Client: The target is a peptidase from an unclassified Streptomyces.

Target sequence: MTVKRYPVAPGVRLNVRSGPGTRYGIVKVLPEGVSVPVNCQTPGTWVTGTYGTTNIWDNIGNGEYVSDAYVKTGSDGYVTVRCA

Starting minibinder sequence: MKIKLKDYKKYYEFKDKDKKTALVAFKELYKDGKPKWALYIDNTGKEFSPETELTDVEFFDIPETGINELKKNGYKLIKKKI

Predicted starting complex, target first:
Amino acid sequence: MTVKRYPVAPGVRLNVRSGPGTRYGIVKVLPEGVSVPVNCQTPGTWVTGTYGTTNIWDNIGNGEYVSDAYVKTGSDGYVTVRCA
Amino acid sequence: MKIKLKDYKKYYEFKDKDKKTALVAFKELYKDGKPKWALYIDNTGKEFSPETELTDVEFFDIPETGINELKKNGYKLIKKKI
């Protein structure tokens, strides 16, 4: 039952949004060099980032979502459960 | 690798009545050889500067897609760099 943590792309201060999309409000910005817990994943806005182009968004906390395009999961697809 | 506003050749800057800000910015992206336009929305009301990081953007082939989306949502053009 351990939530896996994954590093955010090097040198990136990644926006954390209130939902799975770039039109949701930014609730905080992650500092460089952090890893995030990925609690669940859900489709949202397509983003092109460090690790490719994807519509996958990672829930990292209550009301906290980041684009998977900047999270080094080692996979282009889903690596954990879909968000409810 | 960061992509900053200064790395975009042209952009339109918008603001809505609630002080949310947005950009429609042109960056030539060579992954598929086509120029791309980025839509970036920042609800914090922070002014954009050349050092602003545009990390999670939505890309379109033409600027009208982003511009029309912003106008539909009450944004007005406040600045442009052509």

Consultant: The structures and binding effects here are all computed estimates that only experiments could confirm.

Client: Will Phe60→Leu with Glu69→Gln let the binder engage the target more strongly?

Consultant: No, far less strongly, by prediction. Glu69, on the binder's first helix, forms a salt bridge with target Arg23, which Phe60 on strand 4 only grazes. Glutamine keeps the shape but removes the charge, a plausible cause, though the variant has no reliable pose and the two edits can't be separated. The starting design remains the current lead.

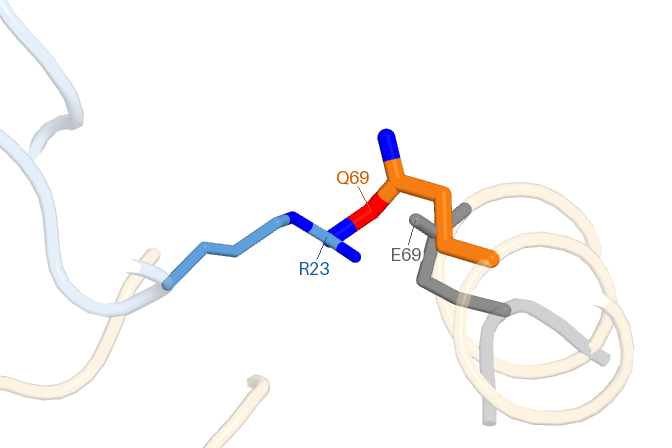
Glu69→Gln beside target Arg23, with the old side chain gray, the new one orange and target residues blue. Dashes in these pictures mark polar contacts in a single prediction; some don't hold up in repeat predictions, and the text doesn't count them.

Client: Is the Asp42→Leu variant predicted to strengthen or weaken binding?

Consultant: Predicted to weaken it greatly. Asp42, on binder strand 3, rests against target Ile26. Leucine might seem a natural partner for that hydrophobic residue, yet no convincing complex emerges. The contact alone doesn't explain the loss.

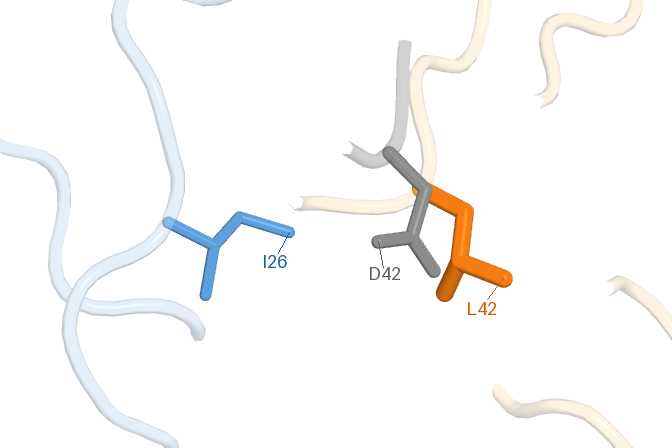
Asp42→Leu near target Ile26, with the variant laid onto the earlier pose.

Client: Estimate whether Lys2→Glu with Glu69→Lys improves, impairs or maintains binding.

Consultant: It likely impairs it severely. The binder's loop residue Lys2 lies against target Gly11 and pairs with target Glu32, although the target's positive Arg13 is also close. Both edits reverse a charge in a salt bridge, so repulsion from target Glu32 and Arg23 may be why the binder can no longer be placed with confidence.

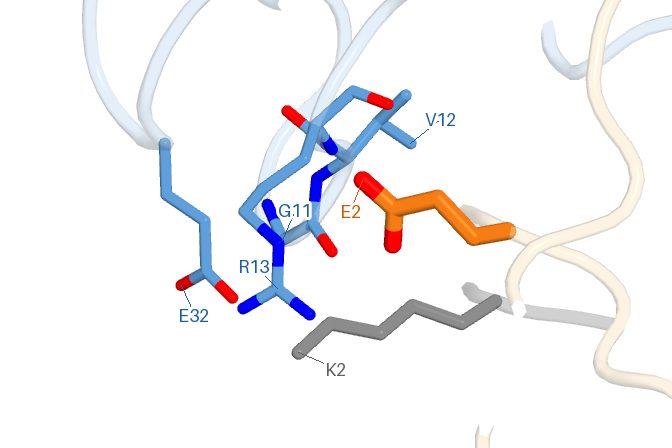
Lys2→Glu overlaid on the earlier pose, among target Gly11, Val12, Arg13 and Glu32.

Client: Is Lys2→Arg with Asp42→Gly favourable or unfavourable for binding?

Consultant: Strongly unfavourable in the prediction, with no dependable pose. Arginine keeps the charge that pairs with target Glu32, but also the one that opposes target Arg13. Glycine removes the side chain beside target Ile26 and may loosen the binder's strand. Either edit could be responsible.

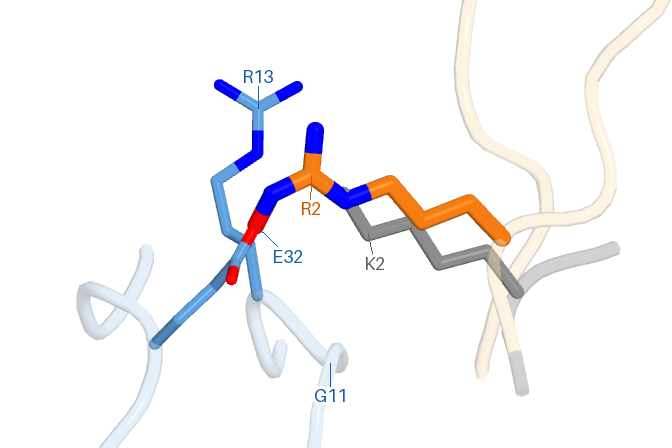
Lys2→Arg near target Gly11, Arg13 and Glu32.

Client: Would Asp56→Tyr with Phe59→Tyr strengthen the binder's grip?

Consultant: No, the modelled grip weakens sharply. Asp56, in a binder loop, nestles against target Asn15, Arg17, Thr22 and Val47, hydrogen bonding to the first and forming a salt bridge with the second. Binder Phe59 has no steady contact. The variant's placement is uncertain, but a bulky neutral ring replacing that well-connected acid is the likelier problem.

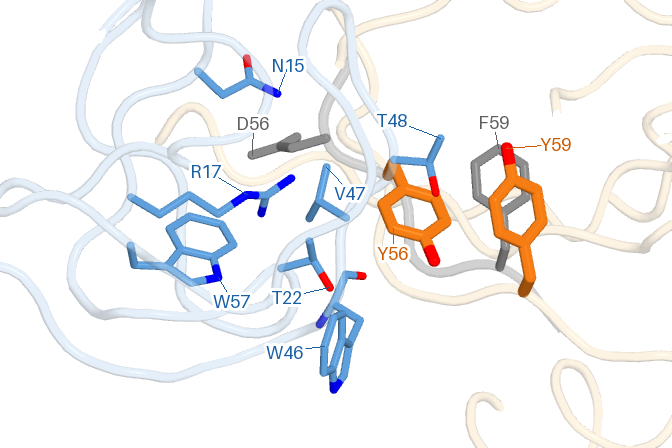
Asp56→Tyr and Phe59→Tyr overlaid on the earlier pose, near target Asn15, Arg17, Val47 and Thr48.

Client: Will Asp42→Ser with Asp56→Lys make the binder engage more strongly?

Consultant: No, predicted engagement is much weaker, and no clear binding arrangement remains. Lysine would put a positive charge where Asp56 pairs with target Arg17, probably turning attraction into repulsion. Serine beside target Ile26 may add to the damage.

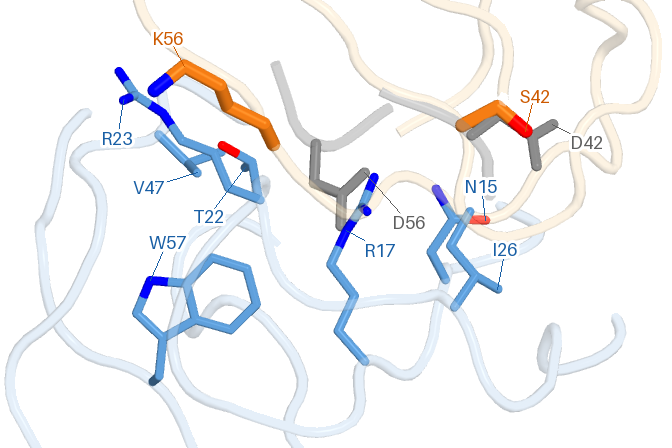
Asp56→Lys and Asp42→Ser overlaid on the earlier pose, near target Asn15, Arg17 and Ile26.

Client: Is the variant with Lys2→Leu and Ile41→Leu predicted to strengthen or weaken binding?

Consultant: Predicted to strengthen it, so both edits enter the current lead. Leu2 gives up the salt bridge to target Glu32 and settles against target Val12, with no charge to repel target Arg13. On strand 3, Leu41 keeps isoleucine's backbone hydrogen bond to target Arg17 and its packing against target Arg23. Binder Thr44 also gains contact with target Ile26. The trade at position 2 is a plausible explanation, but neither edit is tested alone.

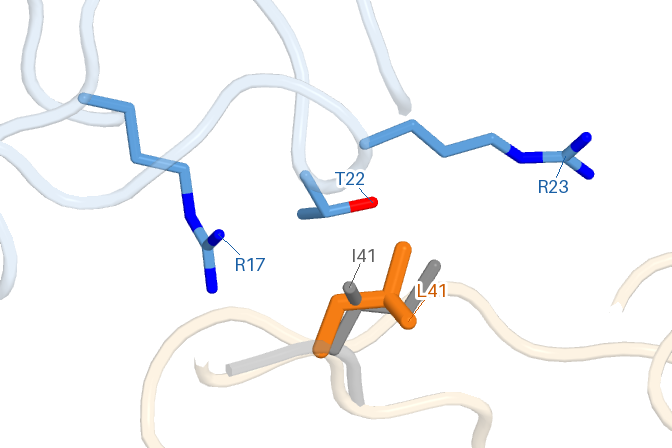
Ile41→Leu beside target Arg17, Thr22 and Arg23.

Client: What is your estimate for Lys46→Leu with Glu58→Tyr: improved, impaired or maintained binding?

Consultant: Likely much impaired. The binder's loop residue Lys46 has no lasting target contact, whereas Glu58 on strand 4 forms a salt bridge with target Arg23 and leans on target Thr45. Losing that acid may be why the variant finds no trustworthy pose.

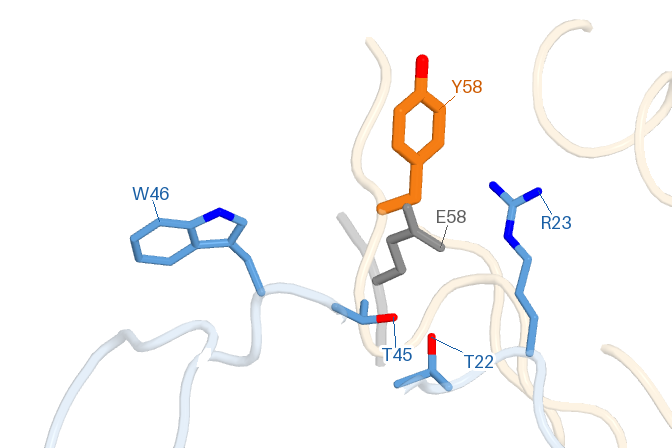
Glu58→Tyr overlaid on the earlier pose, near target Thr22, Arg23, Thr45 and Trp46.

Client: State whether Tyr40→Asp is favourable or unfavourable for binding.

Consultant: Very unfavourable, as computed. Tyr40 on binder strand 3 hydrogen bonds to target Asn15. Aspartate is much shorter and generally suits strands poorly, so it may miss that partner or unsettle the sheet. The complex is too uncertain to say which.

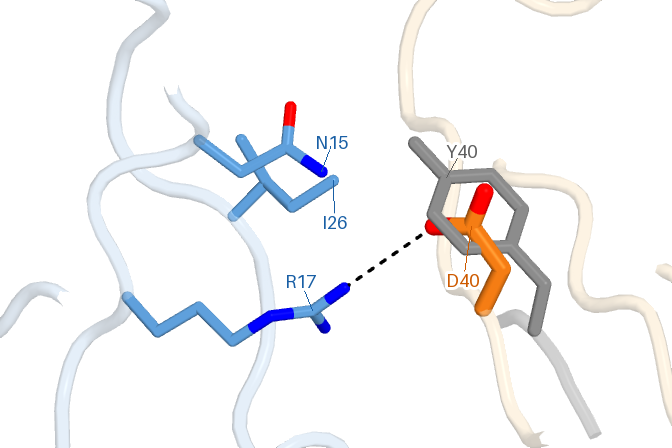
Tyr40→Asp near target Asn15, Arg17 and Ile26.

Client: Would Phe59→Leu strengthen how the binder grips the target?

Consultant: Yes, it strengthens predicted binding and joins the current lead. Both side chains at this strand 4 position only brush target Thr48, so direct contact doesn't explain the gain. Binder Lys31 now packs against that threonine, which suggests that the smaller residue lets its surroundings settle closer.

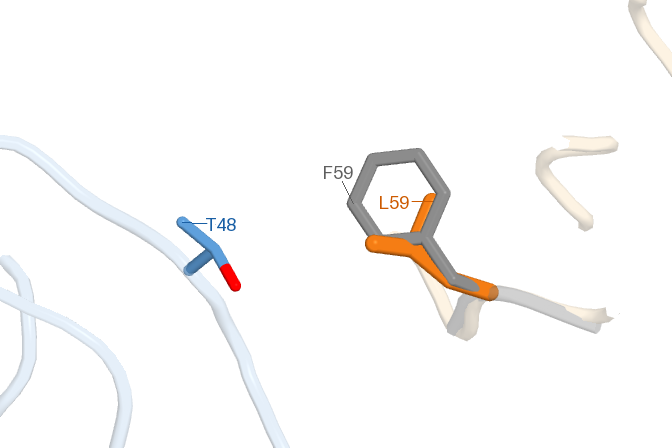
Phe59→Leu beside target Thr48.

Client: Will Leu41→Gln with Glu58→Lys let the binder engage more strongly?

Consultant: No, it is expected to bind far less strongly, and its position on the target is unresolved. Binder Leu41 bonds to target Arg17 through its backbone, which glutamine could in principle do too. The charge reversal is more suspect, since Lys58 would face target Arg23 where there had been a salt bridge.

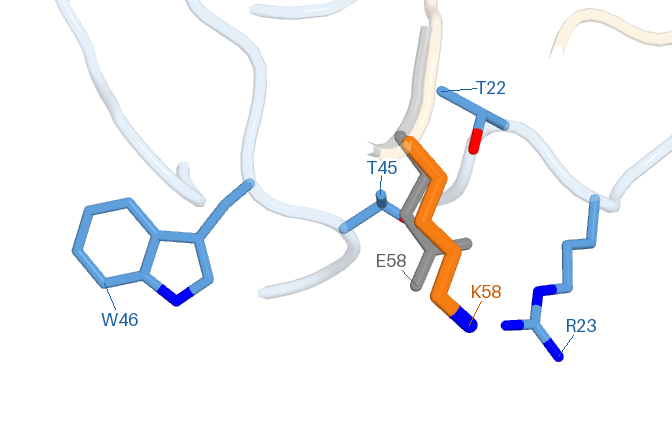
Glu58→Lys overlaid on the earlier pose, near target Thr22, Arg23, Thr45 and Trp46.

Client: Estimate whether Leu2→Tyr with Glu69→Lys improves, impairs or maintains binding.

Consultant: It likely impairs it badly, leaving no credible pose. In the current lead, Leu2 only skims target Gly11, while Glu69 still pairs with target Arg23. Both variants carrying Lys69 fare poorly, which fits repulsion from that arginine, though both also alter position 2.

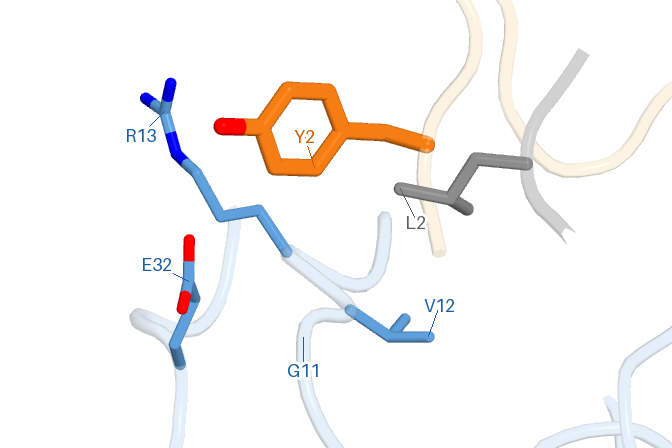
Leu2→Tyr near target Gly11, Val12, Arg13 and Glu32.

Client: Is Leu39→Asp with Tyr40→Leu favourable or unfavourable?

Consultant: Predicted to be highly unfavourable. On binder strand 3, Leu39 has only marginal contact with target Arg23, and Tyr40 supplies a hydrogen bond to target Asn15 that leucine's side chain cannot make. No firm pose shows whether Asp39 reaches the arginine. Together with Tyr40→Asp, this suggests the tyrosine matters.

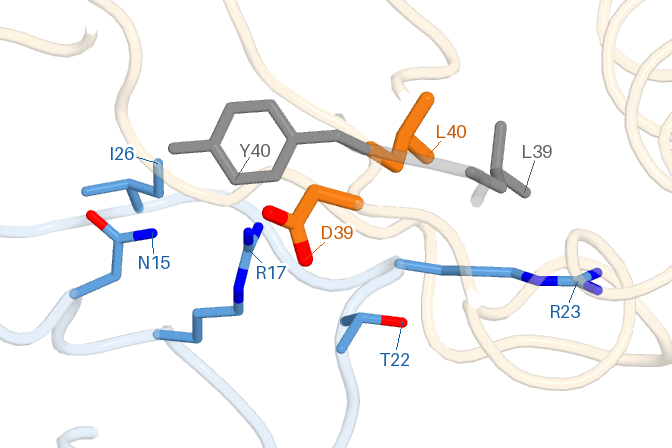
Tyr40→Leu and Leu39→Asp overlaid on the earlier pose, near target Asn15, Arg17 and Arg23.

Client: Would Asp56→Glu with Leu59→Phe tighten the grip?

Consultant: No, the computed grip is far weaker, without a well-defined complex. Restoring Phe59 near target Thr48 undoes an earlier gain, but previous leads tolerate that residue. I therefore suspect Glu56, which keeps the charge but may be too long to fit among target Asn15, Arg17, Thr22 and Val47.

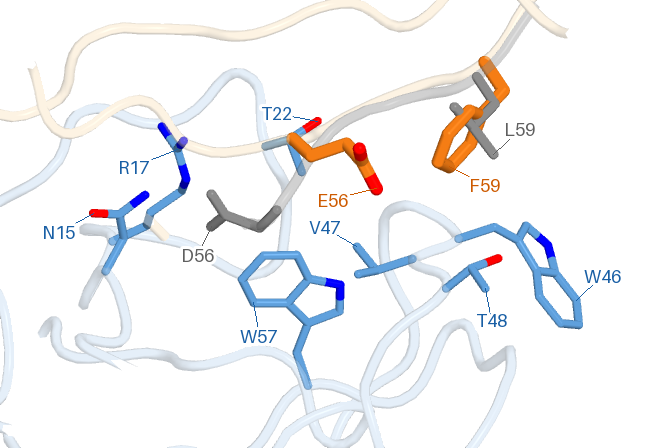
Asp56→Glu and Leu59→Phe overlaid on the earlier pose, near target Asn15, Arg17, Val47 and Thr48.

Client: Would Asp42→Glu with Glu58→Arg strengthen the binder's hold?

Consultant: No, the predicted hold weakens greatly, and the pose becomes unreliable. Binder Asp42 now only grazes target Ile26, while Arg58 would replace a salt bridge to target Arg23 with a like charge. Every replacement tried at either position accompanies a large loss, so both edits may contribute.

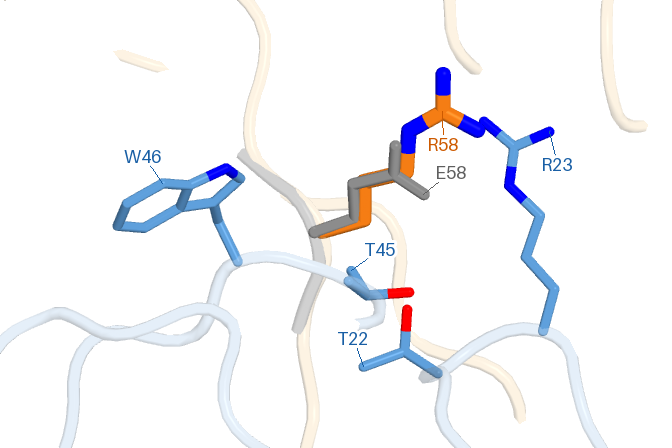
Glu58→Arg overlaid on the earlier pose, near target Thr22, Arg23, Thr45 and Trp46.

Client: Will Thr44→Arg with Thr65→Glu let the binder engage more strongly?

Consultant: Yes, more strongly in the prediction, and both edits pass into the current lead. Just before these edits, neither threonine has a steady target contact. Arg44 reaches from its loop to lie against target Ile26, perhaps using its long hydrocarbon stem, while Glu65 on the first helix still has no regular partner. At target Tyr70, binder Lys31 gains a hydrogen bond and binder Thr55 loses its packing. The credit can't be assigned to one edit.

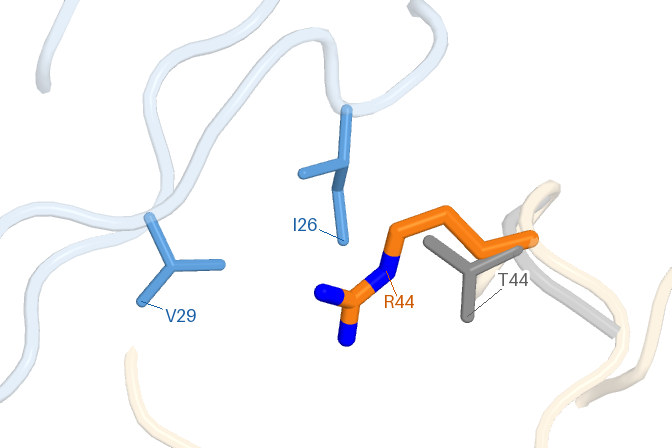
Thr44→Arg near target Ile26 and Val29.

Client: Is the variant with Lys31→Met and Leu39→Phe predicted to strengthen or weaken binding?

Consultant: Predicted to weaken it. The binder's loop residue Lys31 rests on target Thr48 and hydrogen bonds to both that residue's backbone and target Tyr70. Methionine lacks the amino group and only brushes target Thr48 and Gly49. Phe39 packs more fully against target Arg23 than leucine does, but apparently not enough to compensate.

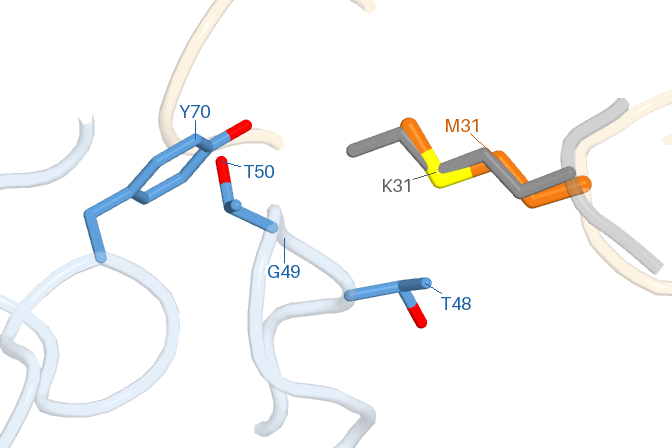
Lys31→Met near target Thr48, Gly49, Thr50 and Tyr70.

Client: Estimate whether Val57→Ile with Glu69→Asp improves, impairs or maintains binding.

Consultant: It likely impairs it greatly. At binder loop position 57, faint contacts with target Trp46 and Val47 persist, while another shifts from target Thr22 to Thr48. Asp69 keeps the salt bridge to target Arg23 but loses the packing, and binder Lys31 loses both hydrogen bonds. Small changes in side-chain size may shift the wider interface, though either edit could be the cause.

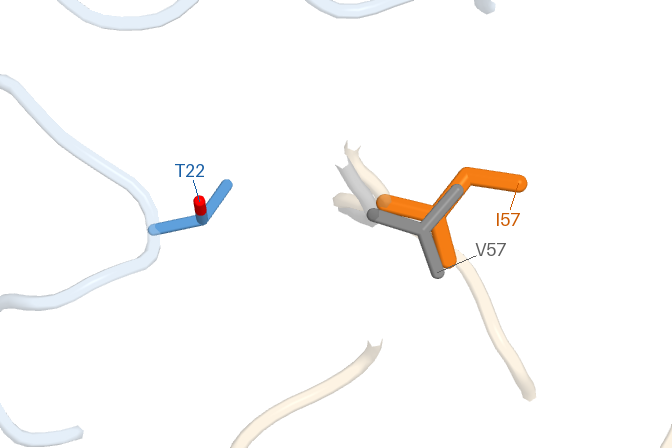
Val57→Ile near target Thr22.

Client: Which design is best overall?

Consultant: The one carrying Lys2→Leu, Ile41→Leu, Thr44→Arg, Phe59→Leu and Thr65→Glu. It is predicted to bind far better than the start, with a confidently modelled interface.

Final sequence: MLIKLKDYKKYYEFKDKDKKTALVAFKELYKDGKPKWALYLDNRGKEFSPETELTDVELFDIPEEGINELKKNGYKLIKKKI

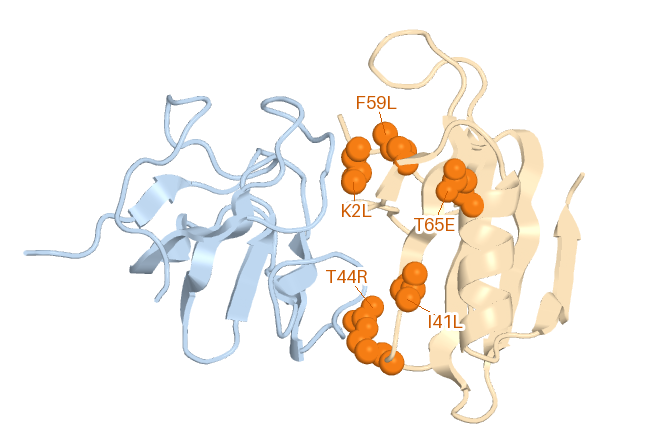
The whole final complex, with the target pale blue, the binder pale orange and side chains that differ from the start as orange spheres.

Client: What does this target want from a binder?

Consultant: The predictions favour acids facing the target's arginines: binder Asp56 at Arg17, and binder Glu58 and Glu69 at Arg23. Binder Glu53 also pairs with target Arg13, though it is never varied. Length seems to matter as well as charge, with aspartate preferred at 56 and glutamate at 69, but that evidence comes from paired edits.

Around those charges, they favour hydrogen bonds from binder Tyr40 to target Asn15, from binder Lys31 to target Thr48 and Tyr70, and from the binder's backbone at 41 to target Arg17. Leucine is preferred over phenylalanine at 59. The best design also has an uncharged residue at 2 and covers target Ile26 with binder Asn43 and Arg44.

They argue against neutralizing or reversing the binder's acids at 56, 58 and 69, removing the hydrogen-bonding groups at 31 and 40, or replacing Asp42, however modest its contact looks.